Side-chain edits to a minibinder against a Bathyarchaeota deaminase-domain protein

The target was a CMP/dCMP-type deaminase domain-containing protein from unclassified Candidatus Bathyarchaeota.

Target sequence: MTQHEEFIRICHQLAIEAGKNGDHPFGAVLVVDDKILMKAKNTVNTDKDQTRHAELNLVVASQRAYPPDLIKNSTLYASTAPCLMCTAAMWSAGIRRIVYSVTYETFAKKIPGKYRYIKCGEVYSQLGTEAEITEGVLEEEGLRVYDYWPKK

Starting binder sequence: SNFTMEELLRKLAFAIEKYQKYVEQLEEVERNDPGDEKRKKYLRRVIAYYSDSIEQFQRKIAEKLQ

Computed backbone of the complex, before any changes:
């Protein structure tokens, strides 16, 4: 089991917790030197705020709790490919290492929607920023979190 | 993790430097603005992070010397 897989499984657990709370099943963690600095999950329904994605909650909370040099040295892990809003927040906070489980292509087949999606890596590339991005980590396992998508 | 001894020594030295920096900042706040509870709470959290990092890297170094 790789180090990425360990942290991705924690993201999957956070995603399941979000789903059980009636939110969308997405989770994220921020890691520095093999230690979790911060955990977050989707709270859009809990907070009645459509911007409360797991990654955005993570970036906001971690910047309030820790100095920029820790954030810049971190790796962000996510259960699902980050959206454009979350990617911009990650880039703005100086995060340059990203790992996620379920890719947008796979997510869209499971949960269809009418969104144009720009890959996280493409956003960083277009901004002229070098980033280390790993996708698809435990993707098949990660699909199980969507079983907890709340019923409306 | 799979850090080399050189990497562990560098990370330890960095953590000690940061720990000392934030301890000095907390001491300054306690002298100059002791009622600033938000700042003191923030600094204590960052100091705790680097204190734990020092302990972690010392342990990893000890393991490599075994």
């Amino acid at each position: 089991m790789t180090q990425h897989e360990e942290f991705i499984r924690i993201c999957h657990q956070l995603a399941i917790e979000a789903g059980k709370n009636g939110d969308h099943p997405f989770g994220a963690v921020l890691v520095v030197d093999d230690k979790i600095l911060m955990k977050a999950k989707n709270t859009v329904n809990t907070d009645k705020d459509q911007t409360r994605h797991a990654e955005l909650n993570l970036v906001v909370a971690s910047q309030r709790a820790y100095p920029p040099d820790l954030i810049k040295n971190s790796t962000l892990y996510a259960s699902t490919a980050p959206c454009l809003m979350c990617t911009a927040a990650m880039w703005s906070a100086g995060i340059r290492r990203i790992v996620y489980s379920v890719t947008y292509e796979t997510f869209a087949k499971k949960i269809p929607g009418k969104y144009r999606y720009i890959k996280c890596g493409e956003v960083y590339s277009q901004l002229g920023t070098e980033a280390e991005i790993t996708e698809g980590v435990l993707e098949e396992e990660g699909l199980r979190v969507y079983d907890y998508w709340p019923k409306k | 993790s799979n850090f080399t001894m050189e990497e562990l020594l560098r990370k330890l030295a960095f953590a000690i430097e940061k720990y000392q920096k934030y301890v000095e900042q907390l001491e300054e706040v306690e002298r100059n603005d002791p009622g600033d509870e938000k700042r003191k709470k923030y600094l204590r959290r960052v100091i705790a992070y680097y204190s734990d990092s020092i302990e972690q890297f010392q342990r990893k170094i000890a393991e490599k010397l075994q």

Every structure described here, and every rise, fall or lack of change in affinity, was computed rather than measured.

The first variant made the edit F57H in helix 2 of the starting binder, where Phe57 rested against the target's Asp33. Predicted affinity fell. The variant could not be placed reliably on the target, so there were no trustworthy contacts to explain the loss. The starting design remained the incumbent, the best design so far.

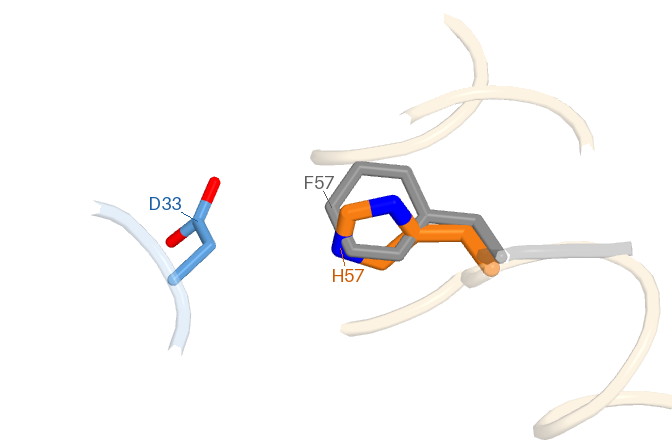
F57H beside target Asp33, with the old side chain in gray, the new one in orange and the target's residues in blue. Each close-up shows one of several predicted models, with close polar atoms joined by dashes; a bond that most other predictions lack is treated as absent in the text.

R45M replaced a helix 2 arginine that hydrogen-bonded to the backbone of target Ala65 and lay against Ala65 and Tyr66. The edit lowered predicted affinity. Its modelled geometry was uncertain, although a methionine side chain cannot donate the arginine's hydrogen bond, which may have been the cost.

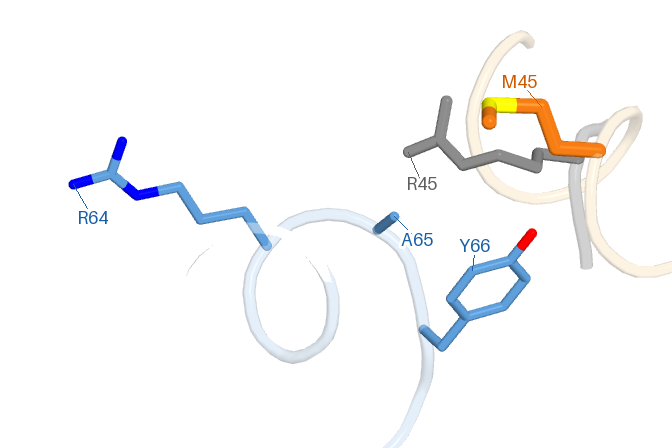
R45M with target Arg64, Ala65 and Tyr66.

F57K put a lysine in place of the ring that touched target Asp33. Predicted affinity dropped below the incumbent's. Lysine can in principle pair with aspartate, but no dependable arrangement emerged to show whether it did so here.

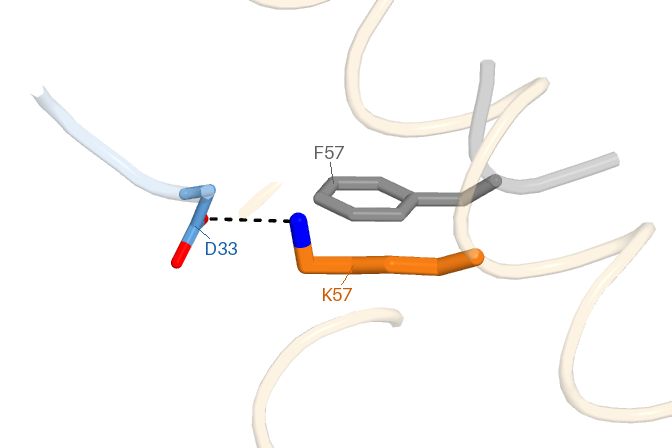
F57K next to target Asp33.

Y49W enlarged a helix 2 aromatic residue that sat against target Lys35, Leu37 and Leu70. Predicted affinity rose sharply, and this variant became the incumbent. Trp49 kept the tyrosine's partners and also reached Val32 and Ile36 in the target's strands, while binder Phe3 gained contact with target Asp33 and Asp34. The broader indole ring probably covered this largely hydrophobic patch more completely.

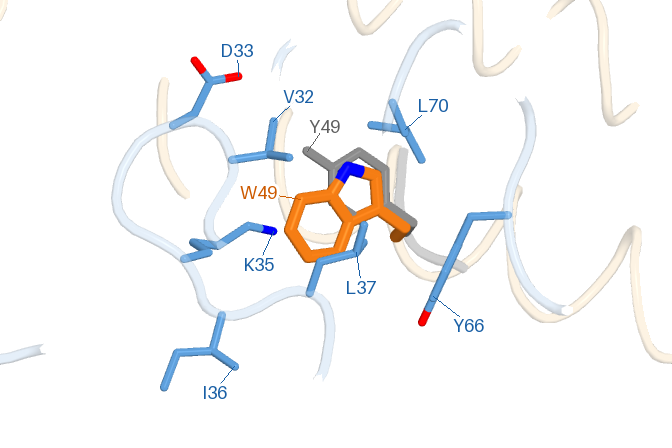
Y49W among target Val32, Asp33, Lys35, Ile36, Leu37, Tyr66 and Leu70.

F3W changed the phenylalanine in the binder's N-terminal loop that now leaned on target Asp33 and Asp34. The result was a rise in predicted affinity, and the edit was carried forward with Y49W. Trp3 touched the same residues, while binder Lys11 stopped packing against Asp33 but kept its salt bridge. A larger ring may have buried more of the target's loop, though no new partner accounted for the gain.

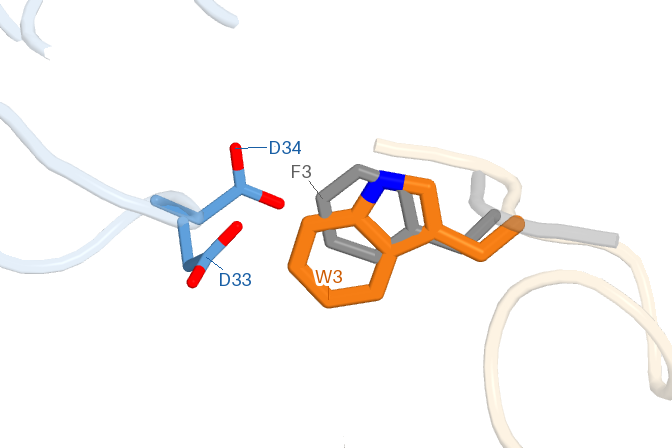
F3W alongside target Asp33 and Asp34.

In helix 2, Ser53 hydrogen-bonded to target Lys35, and S53H exchanged it for histidine. Predicted affinity fell steeply. His53 pressed against target Asp33 and Lys35 without making the hydrogen bond, suggesting that a bulky ring was a poor substitute for a small hydroxyl group here.

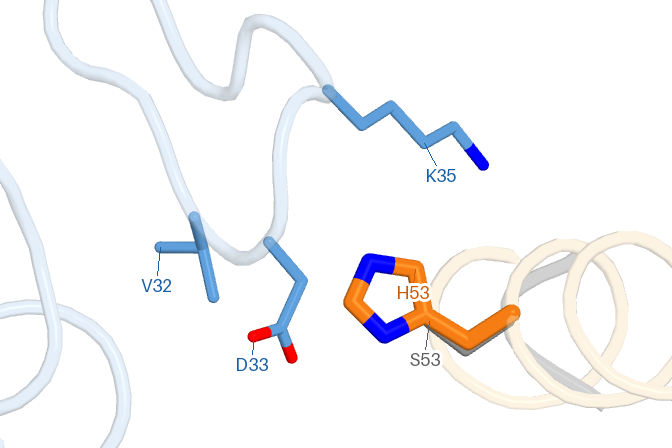
S53H with target Val32, Asp33 and Lys35.

S53D swapped the same serine, with its bond to target Lys35, for aspartate. A large fall in predicted affinity followed. Asp53 formed a salt bridge with Lys35 but also lay against the negatively charged target Asp33. The binder shifted, and its Gln56 lost contact with Lys35. Repulsion between the carboxylates probably outweighed the new ion pair.

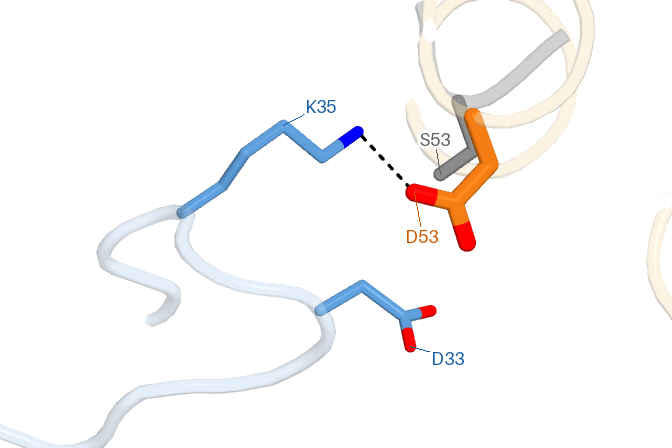
S53D near target Asp33 and Lys35.

Y50R replaced the helix 2 tyrosine that contacted target Leu70. Predicted affinity came out far below the incumbent's. Arg50 still touched Leu70 and made a salt bridge with target Asp69, while binder Lys18 lost its own bridge to that residue. The variant seemed to have given up an aromatic ring merely to trade one ion pair for another.

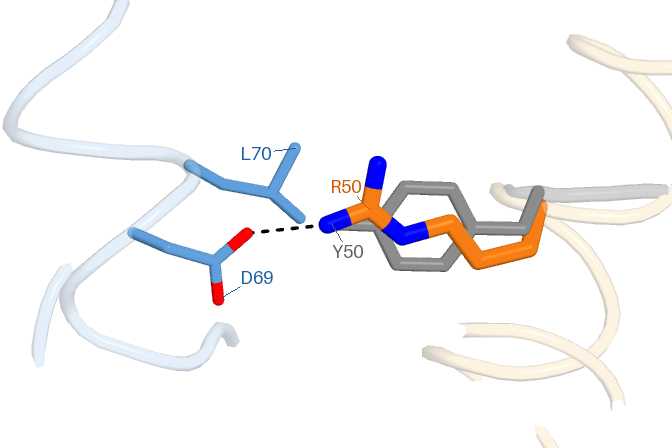
Y50R beside target Asp69 and Leu70.

K18F put phenylalanine in helix 1 where Lys18 formed the salt bridge with target Asp69. Predicted affinity was essentially unchanged, and the incumbent kept its lysine. Phe18 lay against Asp69, binder Tyr22 and Tyr50 both gained hydrogen bonds to it, and Tyr22 also packed against it. These contacts may have compensated for the missing bridge.

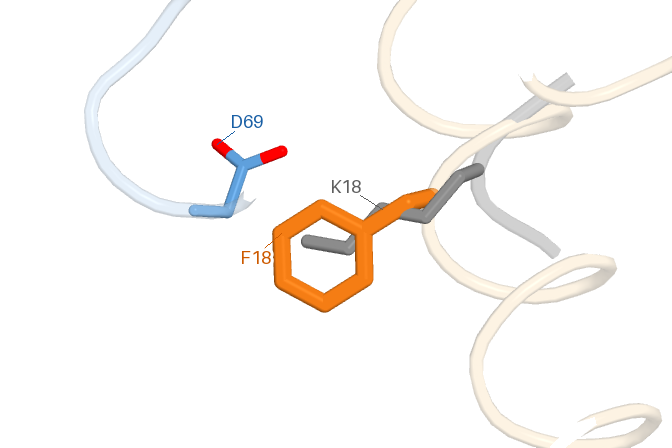
K18F with target Asp69.

S53T added a methyl group to the side chain that hydrogen-bonded to target Lys35. Predicted affinity held about level, and the edit was not adopted. Thr53 preserved the hydrogen bond. Set beside histidine and aspartate, this suggested that the position suited a small, uncharged residue with a hydroxyl group.

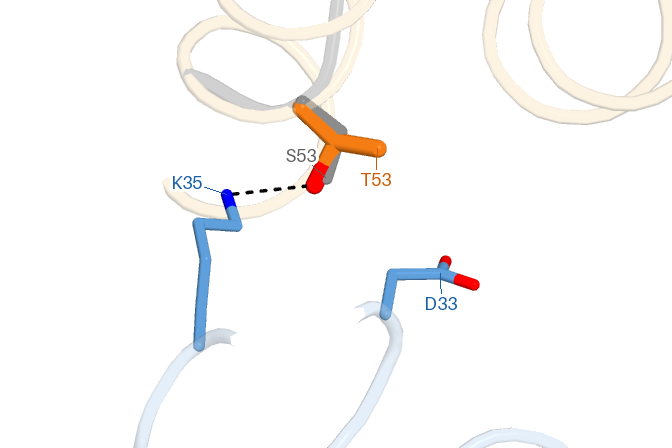
S53T next to target Asp33 and Lys35.

Lys11 in helix 1 made a salt bridge with target Asp33, and K11N substituted a shorter, neutral side chain. This brought predicted affinity down sharply. Asn11 found no lasting contact with the target, and the binder moved. Its Ser1 lost a backbone hydrogen bond to target Asp34, its Lys18 parted from target Asp69, and its Trp49 left target Ile36. The Lys11 bridge probably helped hold the whole interface in register.

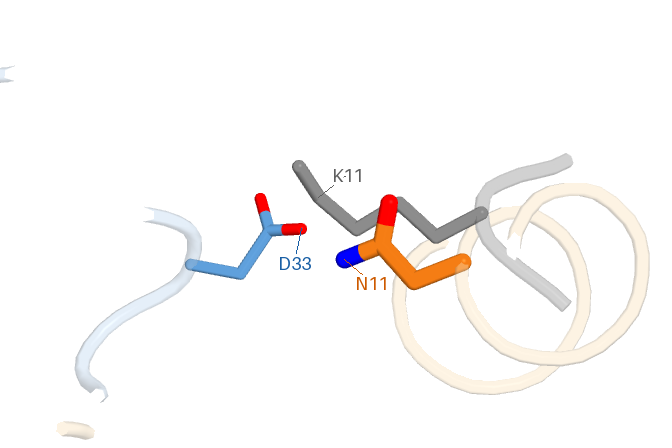
K11N near target Asp33.

V46A trimmed a helix 2 valine that rested on target Pro67. Predicted affinity declined. Ala46 still touched the proline, while at target Asp69 binder Lys18 went from a salt bridge to simple packing and binder Tyr22 gained packing and a hydrogen bond. Alanine likely covered too little of the proline ring.

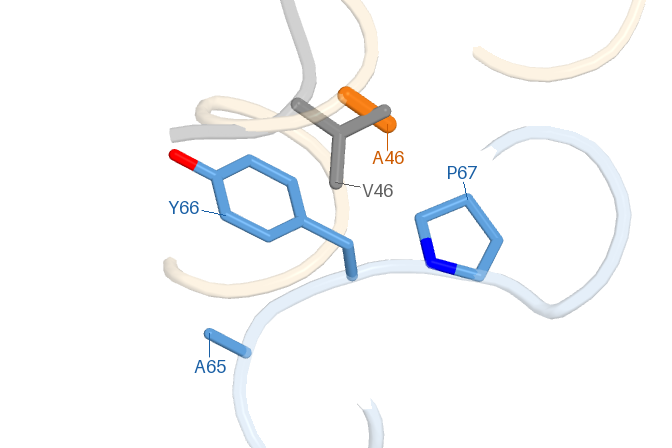
V46A with target Ala65, Tyr66 and Pro67.

Q56K altered a helix 2 glutamine that hydrogen-bonded to the backbone of target Asp33 and lay along target Lys35. Relative to the incumbent, predicted affinity fell. Lys56 kept both interactions, so the contacts alone did not explain the result. A positive charge next to Lys35 may have been unfavorable.

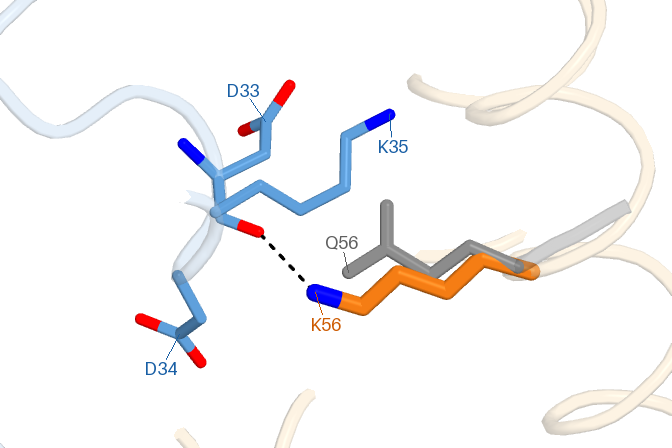
Q56K beside target Asp33, Asp34 and Lys35.

V46L lengthened the side chain resting on target Pro67. Predicted affinity went down. Leu46 maintained that contact and binder Trp49 gained a backbone hydrogen bond to target Lys35, but binder Tyr22 came away from Pro67. With both a smaller and a larger residue disfavored, valine appeared to fit the available space.

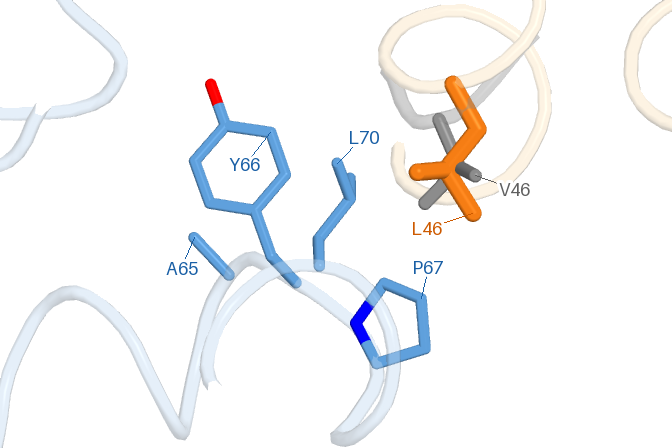
V46L among target Ala65, Tyr66, Pro67 and Leu70.

F57K was tried again, now on the incumbent carrying Y49W and F3W, in which Phe57 still touched target Asp33. Predicted affinity fell in this background too. Lys57 packed against Asp33 and formed a salt bridge with it, but binder Ser53 lost its hydrogen bond to target Lys35, and binder Trp49 exchanged target Ile36 for Tyr66. The ion pair apparently did not repay the loss of the phenyl ring and the disturbance nearby.

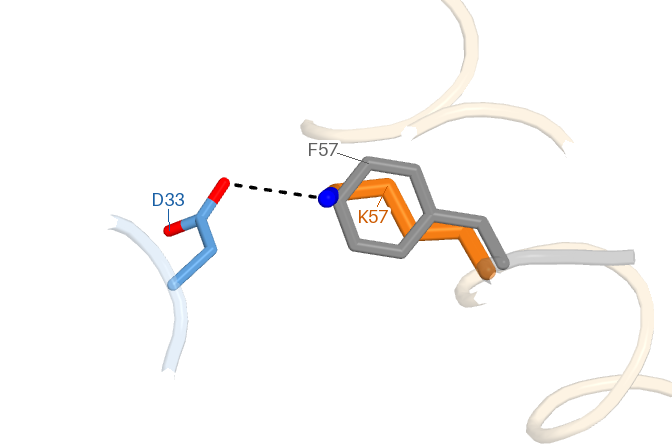
F57K with target Asp33.

Y42L replaced a helix 2 tyrosine lying against target Ala65 and Tyr66. The variant showed a fall in predicted affinity. Leu42 touched both residues and Pro67 as well, and target Asp69 gained a salt bridge from binder Lys21 and a hydrogen bond from binder Tyr22. However, binder Arg45 no longer packed against target Tyr66, nor binder Tyr50 against target Leu70. The lost packing may have mattered more than the added polar contacts.

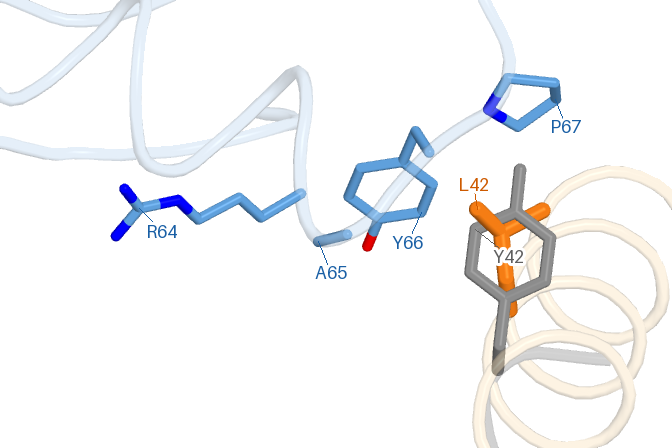
Y42L alongside target Arg64, Ala65, Tyr66 and Pro67.

Asp52 in helix 2 paired with target Lys35 through a salt bridge, and D52Y turned it into tyrosine. Predicted affinity dropped. Tyr52 lay against the lysine, and the binder settled in a different position. Ring packing was probably an inadequate replacement for the complementary charge.

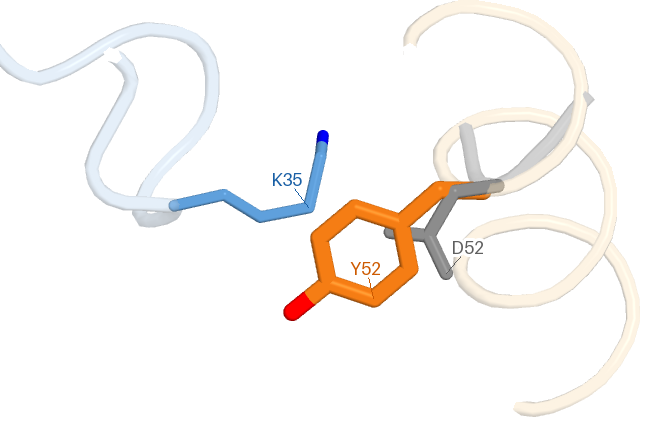
D52Y next to target Lys35.

F14V shrank a helix 1 phenylalanine that only grazed target Asp69. Predicted affinity rose, and the variant took over as incumbent. Val14 had no persistent contact with the target, so the interface offered no direct explanation. An indirect effect on how the binder's helices packed was possible.

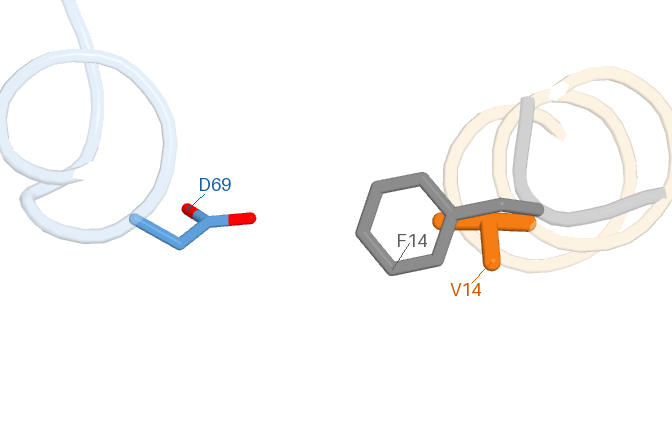
F14V near target Asp69.

Y50E placed glutamate where the incumbent's Tyr50 met target Leu70. Predicted affinity fell by a wide margin. Glu50 made no stable contact with the target, and binder Tyr22 lost touch with target Pro67. A carboxylate was probably ill suited to the neighborhood of Leu70 and Asp69, and since arginine had also fared badly, the position seemed to favor an uncharged ring over either charge.

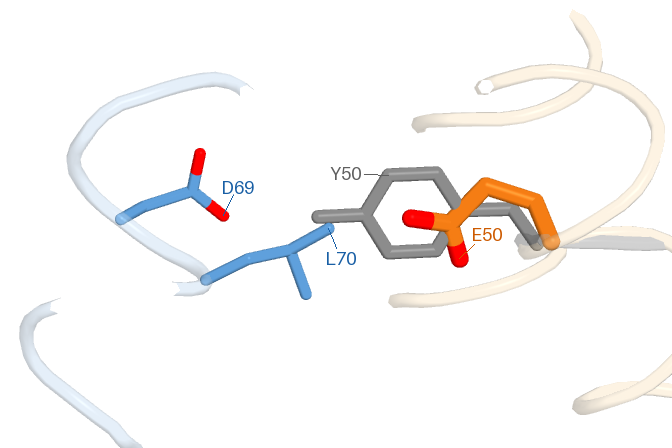
Y50E with target Asp69 and Leu70.

The best design overall carried Y49W, F3W and F14V. Its predicted affinity was far above that of the starting binder, and its interface was modelled with confidence.

Final binder sequence: SNWTMEELLRKLAVAIEKYQKYVEQLEEVERNDPGDEKRKKYLRRVIAWYSDSIEQFQRKIAEKLQ

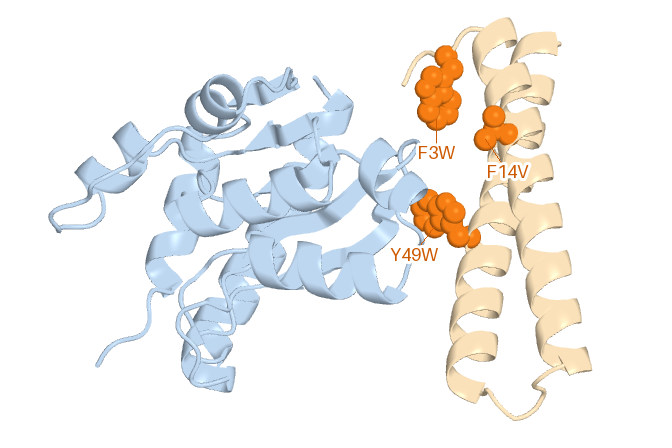
The whole final complex, with the target in pale blue, the binder in pale orange and the side chains that differ from the start as orange spheres.

Against this target, the predictions favored an aromatic center on binder helix 2: tryptophan at position 49, spanning target Val32, Lys35, Ile36, Leu37 and Leu70, with tyrosine at 50 on Leu70. Along target Ala65 to Pro67 they preferred tyrosine at binder position 42, arginine at 45 and valine at 46, with binder Tyr22 also on the proline. At the target's Asp33 and Asp34 loop they favored tryptophan at binder position 3, phenylalanine at 57 and a lysine at 11 to pair with Asp33. Target Lys35 was best served by aspartate at binder position 52, serine or threonine at 53 and neutral glutamine at 56. Near target Asp69, binder position 18 accepted lysine or phenylalanine, and 14 did better with valine than phenylalanine.

The predictions argued against either charge at position 50, bulk or negative charge at 53, resizing Val46, and removing the salt bridges of Lys11 or Asp52. New salt bridges brought no net predicted gain when they came with a nearby like charge or displaced existing contacts.